A glutamate on one helix of the target, an HxlR-family transcriptional regulator from Bacteroidota, sat at the centre of the site, where a loop of the starting nanobody hydrogen-bonded to it through its backbone.

Target: MATQVKLSSSNAYNLTVLAASCNVNDILKAISPRWKMQILCKISSGTSQFSRLKDLFPTLSDQILGKRLAELVTEELVIKKQVPGTVPLQTSYIATPKGMALMEIMDQLHEWGEKEW

Starting nanobody (VHH): QLQLVESGGGLVQAGGSLRLSCTASGFSGPMGWFRQGPGKEREFVASIEYLGLTTNYADSVKGRFTISRDNAKNTLYLQMNSLKSEDTAVYYCAAARYYRWGSYRSEEEYDYWGKGTRVTVSS

In silico complex, binder last:
């Protein structure tokens, strides 16, 4: 016999509403850290190396750039690859399909904001 | 390896319709259609970004052509309605590796190109 736990209709509905509301707010919180989306934008545009990203954000500390890159990788917006044949071994950051989709959404949000905000 | 393979070209009478397809396995960036008519330079037709929220069309095809994509099938489409003799061309699928804040109307914004499929519109 399969074990089935069923919440009441009213209770299940409330949990669904809370999950949907929290999910959007959680997404907004995840993308709002300073520099995070700007770094993703540069990576998605072809800037792939830490040193090149650092040159584009000269007031951003190495510690914070590293933190943002780690968050982007953990959230699967960016993948981190080793560049073959380099000494010392160089790393490269590349936007994932998820990261590219987020860039399109951010562009639409930017366009909406310019027109309506 | 990203490969772009167009299909769906052929001969059609003016006023008719065709749907072009482009298989773009392993790709998730912006895509577009271009065309090159006899004795002409290749020109922009339409572009679409990954989610399909952003599309652009050349003025000459606006209202007649519809670009779409099915990311689950890795396939880009161009629905061409109300075809005119001026639409006779080789149609090329193109894909951009990098996100650019442009409109994807220029060939320089695209990194990968298919071999093309011929569309002939007869009177």
């Amino acid at each position: 016999m399969a074990t089935q736990v069923k919440l009441s209709s009213s209770n299940a509905y409330n949990l669904t509403v809370l999950a949907a509301s929290c999910n959007v707010n959680d997404i907004l919180k995840a993308i709002s850290p300073r520099w995070k989306m700007q770094i993703l934008c540069k990576i998605s545009s072809g800037t792939s190396q830490f040193s090149r990203l650092k040159d584009l954000f000269p007031t951003l500390s190495d510690q914070i750039l590293g933190k943002r890159l780690a968050e982007l990788v953990t959230e699967e917006l960016v993948i981190k690859k080793q560049v073959p044949g380099t000494v010392p071994l160089q790393t490269s950051y590349i936007a994932t399909p998820k990261g590219m989709a987020l860039m399109e959404i951010m562009d639409q949000l930017h366009e909406w904001g310019e027109k309506e905000w | 390896q990203l490969q772009l393979v167009e299909s769906g070209g052929g001969l059609v009478q003016a006023g008719g319709s065709l749907r072009l397809s482009c298989t773009a396995s392993g790709f998730s960036g912006p895509m577009g259609w271009f065309r090159q008519g006899p004795g002409k330079e290749r020109e922009f037709v339409a572009s679409i970004e990954y989610l399909g929220l952003t599309t652009n069309y050349a003025d000459s095809v606006k209202g007649r052509f519809t670009i779409s994509r099915d990311n689950a099938k890795n396939t880009l489409y161009l629905q061409m309605n109300s075809l005119k003799s001026e639409d006779t061309a080789v149609y090329y699928c193109a894909a951009a590796r990098y996100y650019r804040w442009g409109s994807y109307r220029s060939e320089e914004e695209y990194d990968y190109w298919g071999k093309g499929t011929r569309v002939t519109v007869s009177s």

Nothing was measured experimentally; all structures and binding effects were computational predictions. Numbering is sequential along each chain, not by an antibody scheme.

That glutamate was target E104, held by binder Y50, L51, L53 and T54. From a second binder loop, Y98, Y99 and W101 reached the target's S44–G46 stretch and the surface around target D107. Each candidate was built on the running best, initially the starting nanobody.

## Candidate 1: S28D

S28D: a worse binder by prediction. Binder S28 had rested against target P97, whereas the aspartate variant could not be placed with confidence. A negative charge may have been costly beside a proline ring, which offered nothing to compensate it. The edit was dropped.

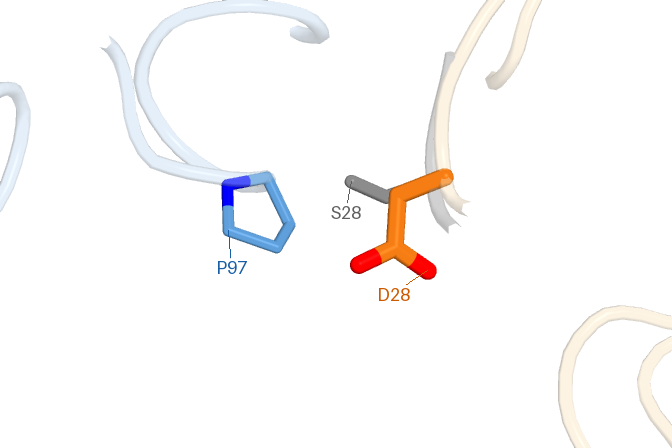
S28D near target P97, with the old side chain in gray, the new one in orange and the target in blue. These views use one predicted model apiece and draw its polar contacts as dashes; only those that persist from model to model count as bonds in the text.

## Candidate 2: E49K

The predicted interface for E49K was likely better than that of the running best. Binder E49 had sat close to two like charges, target E104 and D107. Lysine still lay against E104 and formed a salt bridge with D107, plausibly turning repulsion into attraction. Nearby, binder R100 picked up target S45, Y99 shifted its packing from target S44 to E104, and W101 left target C41. E49K was carried forward.

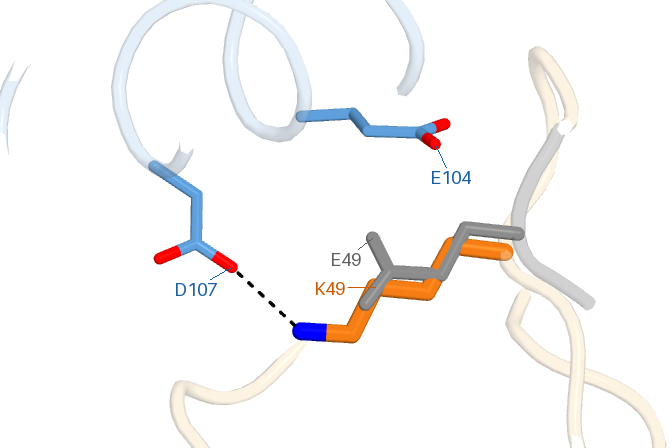
E49K beside target E104 and D107.

## Candidate 3: Y98T

Y98T was evaluated for its effect on binding, and the computed call was unfavorable. Binder Y98 had covered target S45 and G46, but threonine reached only S45. The short, branched side chain probably could not replace a broad ring over this stretch. Y98 stayed.

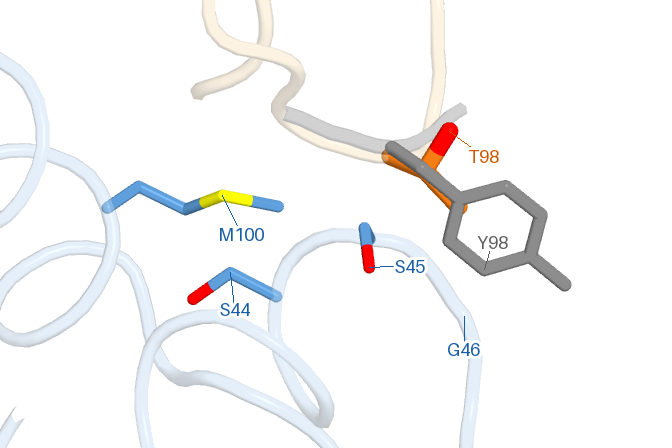
Y98T with target S44, S45, G46 and M100.

## Candidate 4: G52E+L53D

The predicted verdict on G52E+L53D was a severely impaired binder. Binder G52 had only grazed target E104, while L53 had hydrogen-bonded to it through the backbone and leaned on both E104 and Q108. No reliable pose emerged for the variant. Two new acids around a target glutamate suggested repulsion, although losing glycine's flexibility or leucine's packing could also have mattered. The edits were not tested separately, and neither was kept.

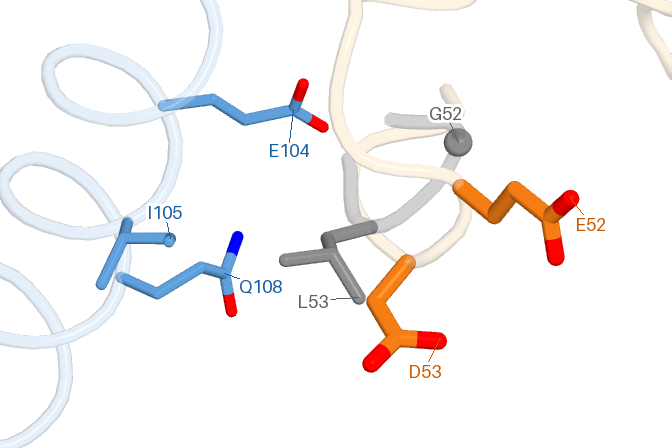
G52E+L53D laid onto the earlier design's pose, with target E104, I105 and Q108.

## Candidate 5: L51S

Under L51S, interaction with the target was predicted to be strongly disfavored. Binder L51 had nestled against target A101, E104 and I105, with its backbone bonded to E104. With serine, the binder's placement became uncertain. Serine had the same backbone groups to offer, so the likelier loss was the nonpolar bulk covering A101 and I105. L51 was retained.

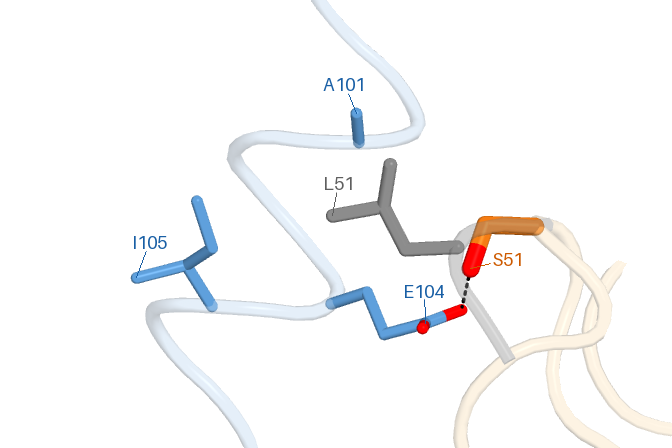
L51S facing target A101, E104 and I105.

## Candidate 6: Y50D+L53W

The binder with Y50D+L53W was expected to underperform the running best by a wide margin. Binder Y50 had lain across target P97 and A101, and L53 against E104 and Q108, both with backbone bonds to E104. The variant had no dependable pose. Aspartate replaced a ring with a charge near E104, and tryptophan may have crowded the loop, but the blame could not be divided. Both were discarded.

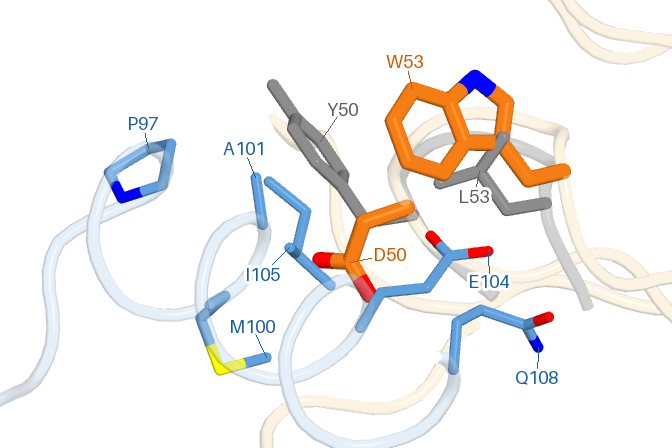
Y50D+L53W among target P97, A101, E104 and Q108.

## Candidate 7: Y99R

Y99R: a worse binder, as modelled. Binder Y99 had made backbone-to-backbone hydrogen bonds with target S44 and S45, packed among M100, M103, E104 and D107, and hydrogen-bonded to D107. Arginine held no consistent contact, and its binder neighbors shifted, Y98 losing target G46 and R100 losing S45. Despite the nearby acids, a positive charge apparently could not substitute for tyrosine's fit. Y99 stayed.

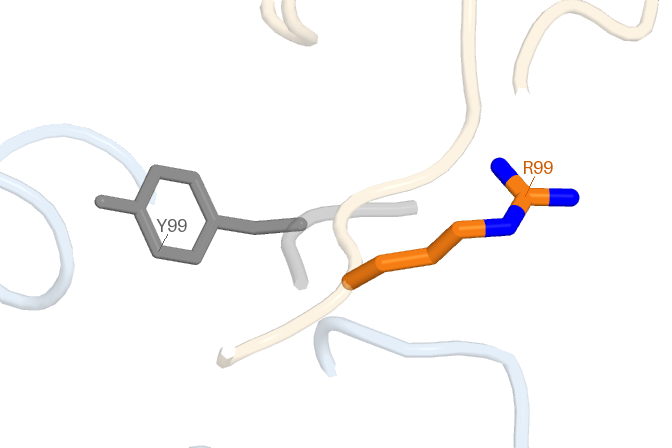
Y99R with the old binder laid onto the new pose and no target residue close enough to be drawn.

## Candidate 8: R100S

The computed interface for R100S was likely about equal to that of the running best. Binder R100 had touched target S45 and hydrogen-bonded to its backbone, while serine made no lasting contact. Those arginine contacts therefore seemed to contribute little on balance. The running best kept R100.

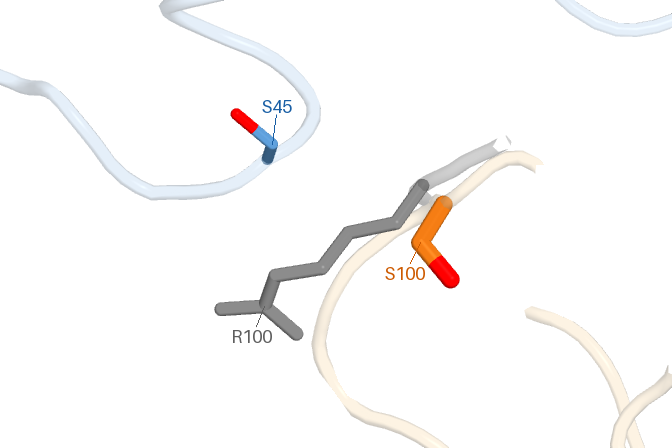
R100S next to target S45.

## Candidate 9: L51K

L51K was assessed for binding, and the predicted call was strongly unfavorable. Binder L51's contacts with target A101, E104 and I105 gave way to a complex that could not be modelled confidently. Lysine offered length and a charge opposite to E104, yet it fared badly, as serine had. Together the two suggested a need for hydrophobic packing here. The edit was dropped.

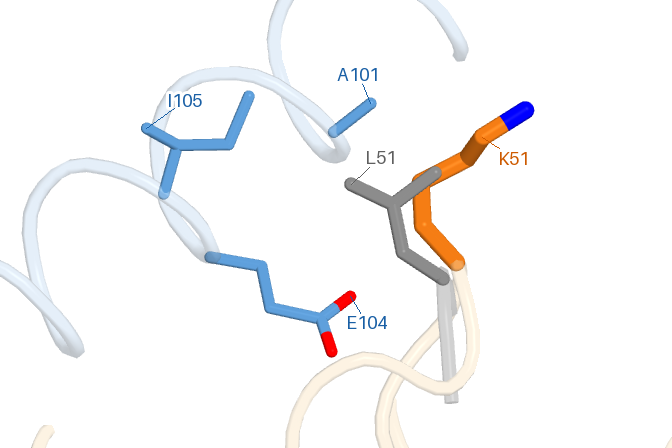
L51K facing target A101, E104 and I105.

## Candidate 10: K49I

For the K49I variant, the computed verdict was an impaired binder. Isoleucine preserved the contact with target E104 but could not make lysine's salt bridge to D107. Binder R100 also let go of target S45, and binder F27 replaced S28 against target P97. The result suggested that packing alone did not supply what lysine gave. K49 remained.

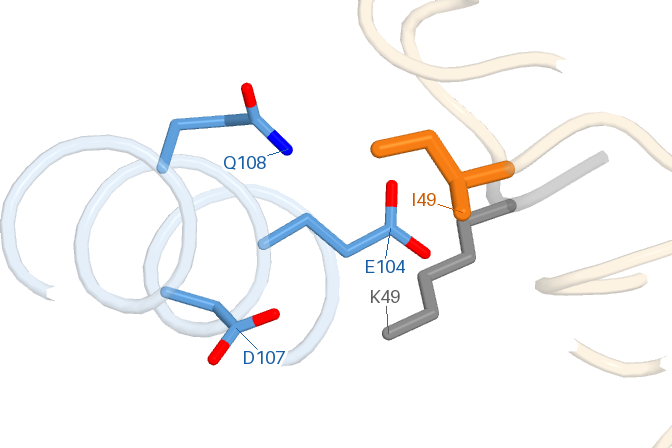
K49I near target E104, D107 and Q108.

## Candidate 11: W101R

Under W101R, interaction with the target was expected to be favored. Binder W101 had rested on target D107 and H110. Arginine kept the H110 contact and formed a salt bridge with D107, which probably suited the acid better than an indole ring did. W101R joined E49K in the running best, in whose model binder K49 touched E104 but no longer bridged to D107.

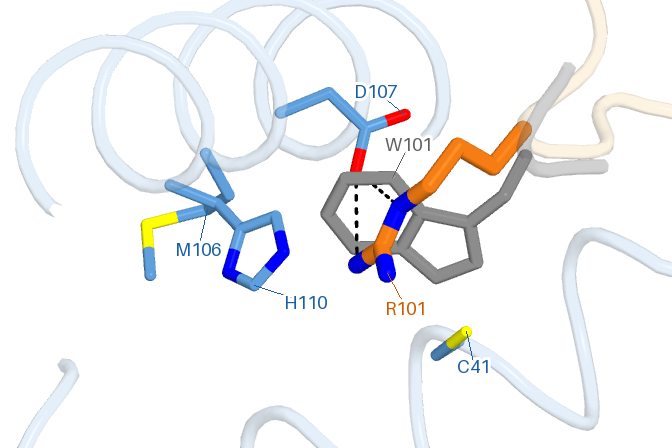
W101R with target C41, M106, D107 and H110.

## Candidate 12: Y50F+T54E

The binder with Y50F+T54E underperformed the running best in the prediction. Binder F50 reproduced tyrosine's packing against target P97 and A101 and its backbone bond to E104. Binder T54 had bonded to E104 through its backbone and also hydrogen-bonded to Q108, whereas glutamate only brushed them. The lost bonds and added acid made T54E the likelier cause, though it was not isolated. Neither edit was kept.

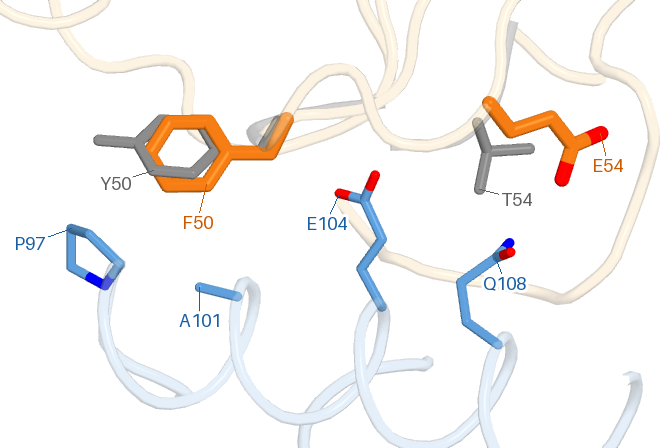
Y50F+T54E alongside target P97, A101, E104 and Q108.

## Candidate 13: S28R

S28R: a far worse binder by computation. Arginine lay against target P97, as serine had, so the contacts did not explain the drop. Since aspartate had also fared poorly, binder position 28 may have preferred a small, uncharged side chain. The edit was not kept.

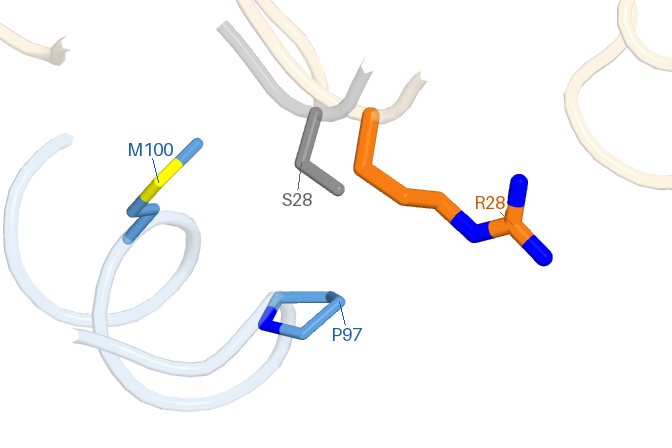
S28R near target P97 and M100.

## Candidate 14: R101F

The modelled interface for R101F was likely worse than that of the running best. Phenylalanine touched target D107 but gave up arginine's salt bridge and the H110 contact. Binder K49 resumed its bridge to D107, while binder L53 and Y99 lost packing against Q108 and D107, respectively. With both aromatics ranked below arginine, charge seemed more useful here than a ring. R101 stayed.

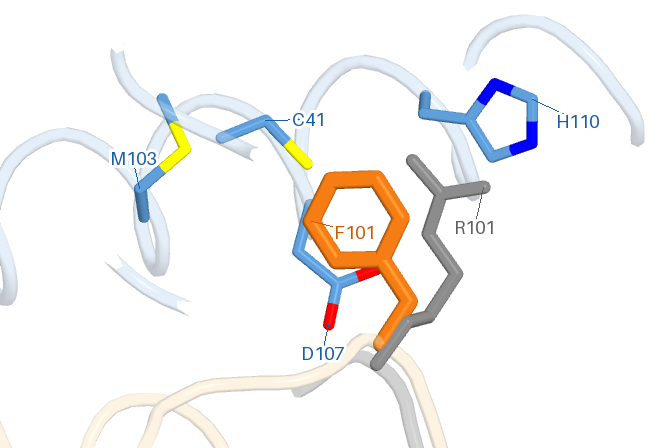
R101F with target C41, M103, D107 and H110.

## Candidate 15: K49G

K49G was evaluated against the target, and the predicted effect on binding was unfavorable. Binder K49 had lain against target E104, which glycine scarcely reached. A new contact between binder L53 and target I105 did not compensate. Even without its salt bridge, lysine probably contributed packing and a helpful charge near the target's acids, and it was retained.

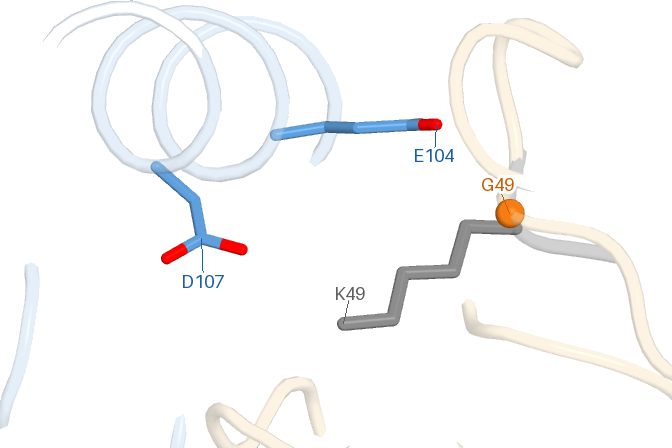
K49G beside target E104 and D107.

## Candidate 16: Y99F

The predicted verdict on Y99F was a greatly impaired binder. Phenylalanine kept the backbone bond with target S44 and the packing against M100, M103, E104 and D107, but lacked the hydroxyl to hydrogen-bond with D107. Binder R100 also lost target S45. A salt bridge from binder K49 to D107 and a hydrogen bond from R101 to target H110 did not make up the difference. The hydroxyl thus appeared important, perhaps because it satisfied an acid that the ring partly shielded from water. Y99 stayed.

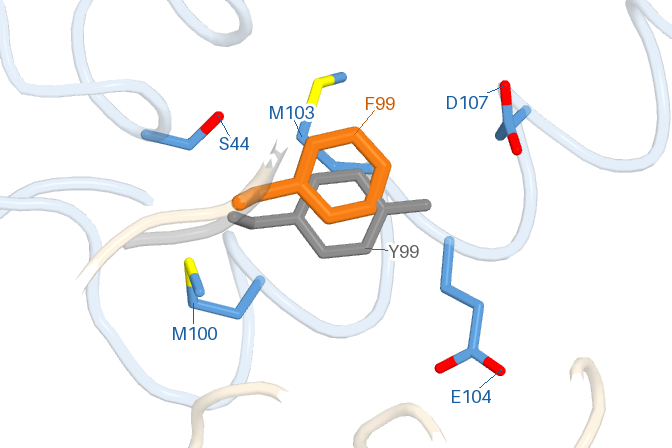
Y99F among target S44, M100, M103, E104 and D107.

## Candidate 17: S28A+R100Y

Under S28A+R100Y, interaction with the target was predicted to be favored. Binder S28 had touched target P97; alanine made no persistent contact, but neighboring F27 settled onto target P97 and M100. Binder Y100 rested on target S45 without arginine's hydrogen bond, and Y99 gained packing against target S44. Added aromatic packing may have explained the gain, but neither edit could be credited alone. Both were carried forward.

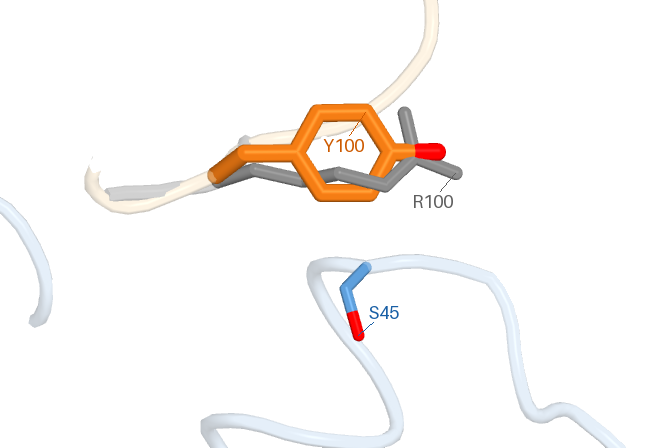
R100Y next to target S45.

## The resulting design

The overall best was S28A+E49K+R100Y+W101R. It was predicted to be a far better binder than the starting nanobody, with moderate confidence in the modelled interface.

Final sequence: QLQLVESGGGLVQAGGSLRLSCTASGFAGPMGWFRQGPGKEREFVASIKYLGLTTNYADSVKGRFTISRDNAKNTLYLQMNSLKSEDTAVYYCAAARYYYRGSYRSEEEYDYWGKGTRVTVSS

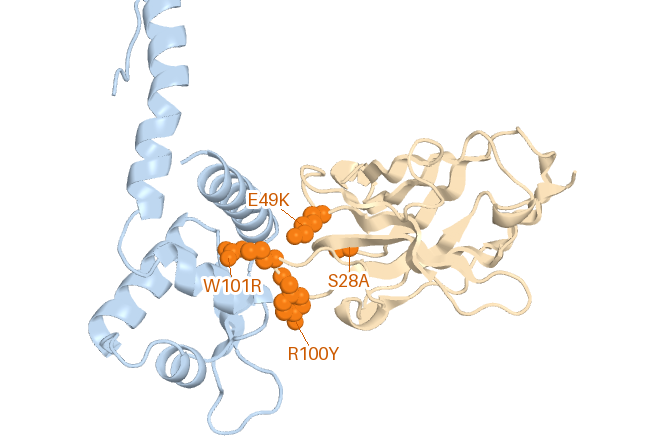
The whole final complex, with the target in pale blue, the binder in pale orange and the side chains changed by S28A+E49K+R100Y+W101R as orange spheres.

## What the target wanted

The predictions favored a binder built around two target acids, E104 and D107. E104 was held by the backbone of binder residues 50–54, with hydrophobic L51 over target A101 and I105, a ring at 50 against target P97, and T54 hydrogen-bonded to target Q108. D107 was met by the hydroxyl of binder Y99, whose ring lay against target M100 and M103, and by an arginine at binder 101. Lysine did best at binder 49, near both acids.

Around this core, the predictions favored tyrosine over threonine at binder 98 and a small, neutral residue at 28. Binder position 100 was more tolerant, accepting serine or, together with S28A, tyrosine.

They disfavored every design with an acid in binder positions 49–54, although most of those acids arrived in paired edits, and they strongly disfavored removing the Y99 hydroxyl. Positive charge was no general remedy for this acidic site: it was predicted to help at binder 49 and 101, and was best avoided at 28, 51 and 99.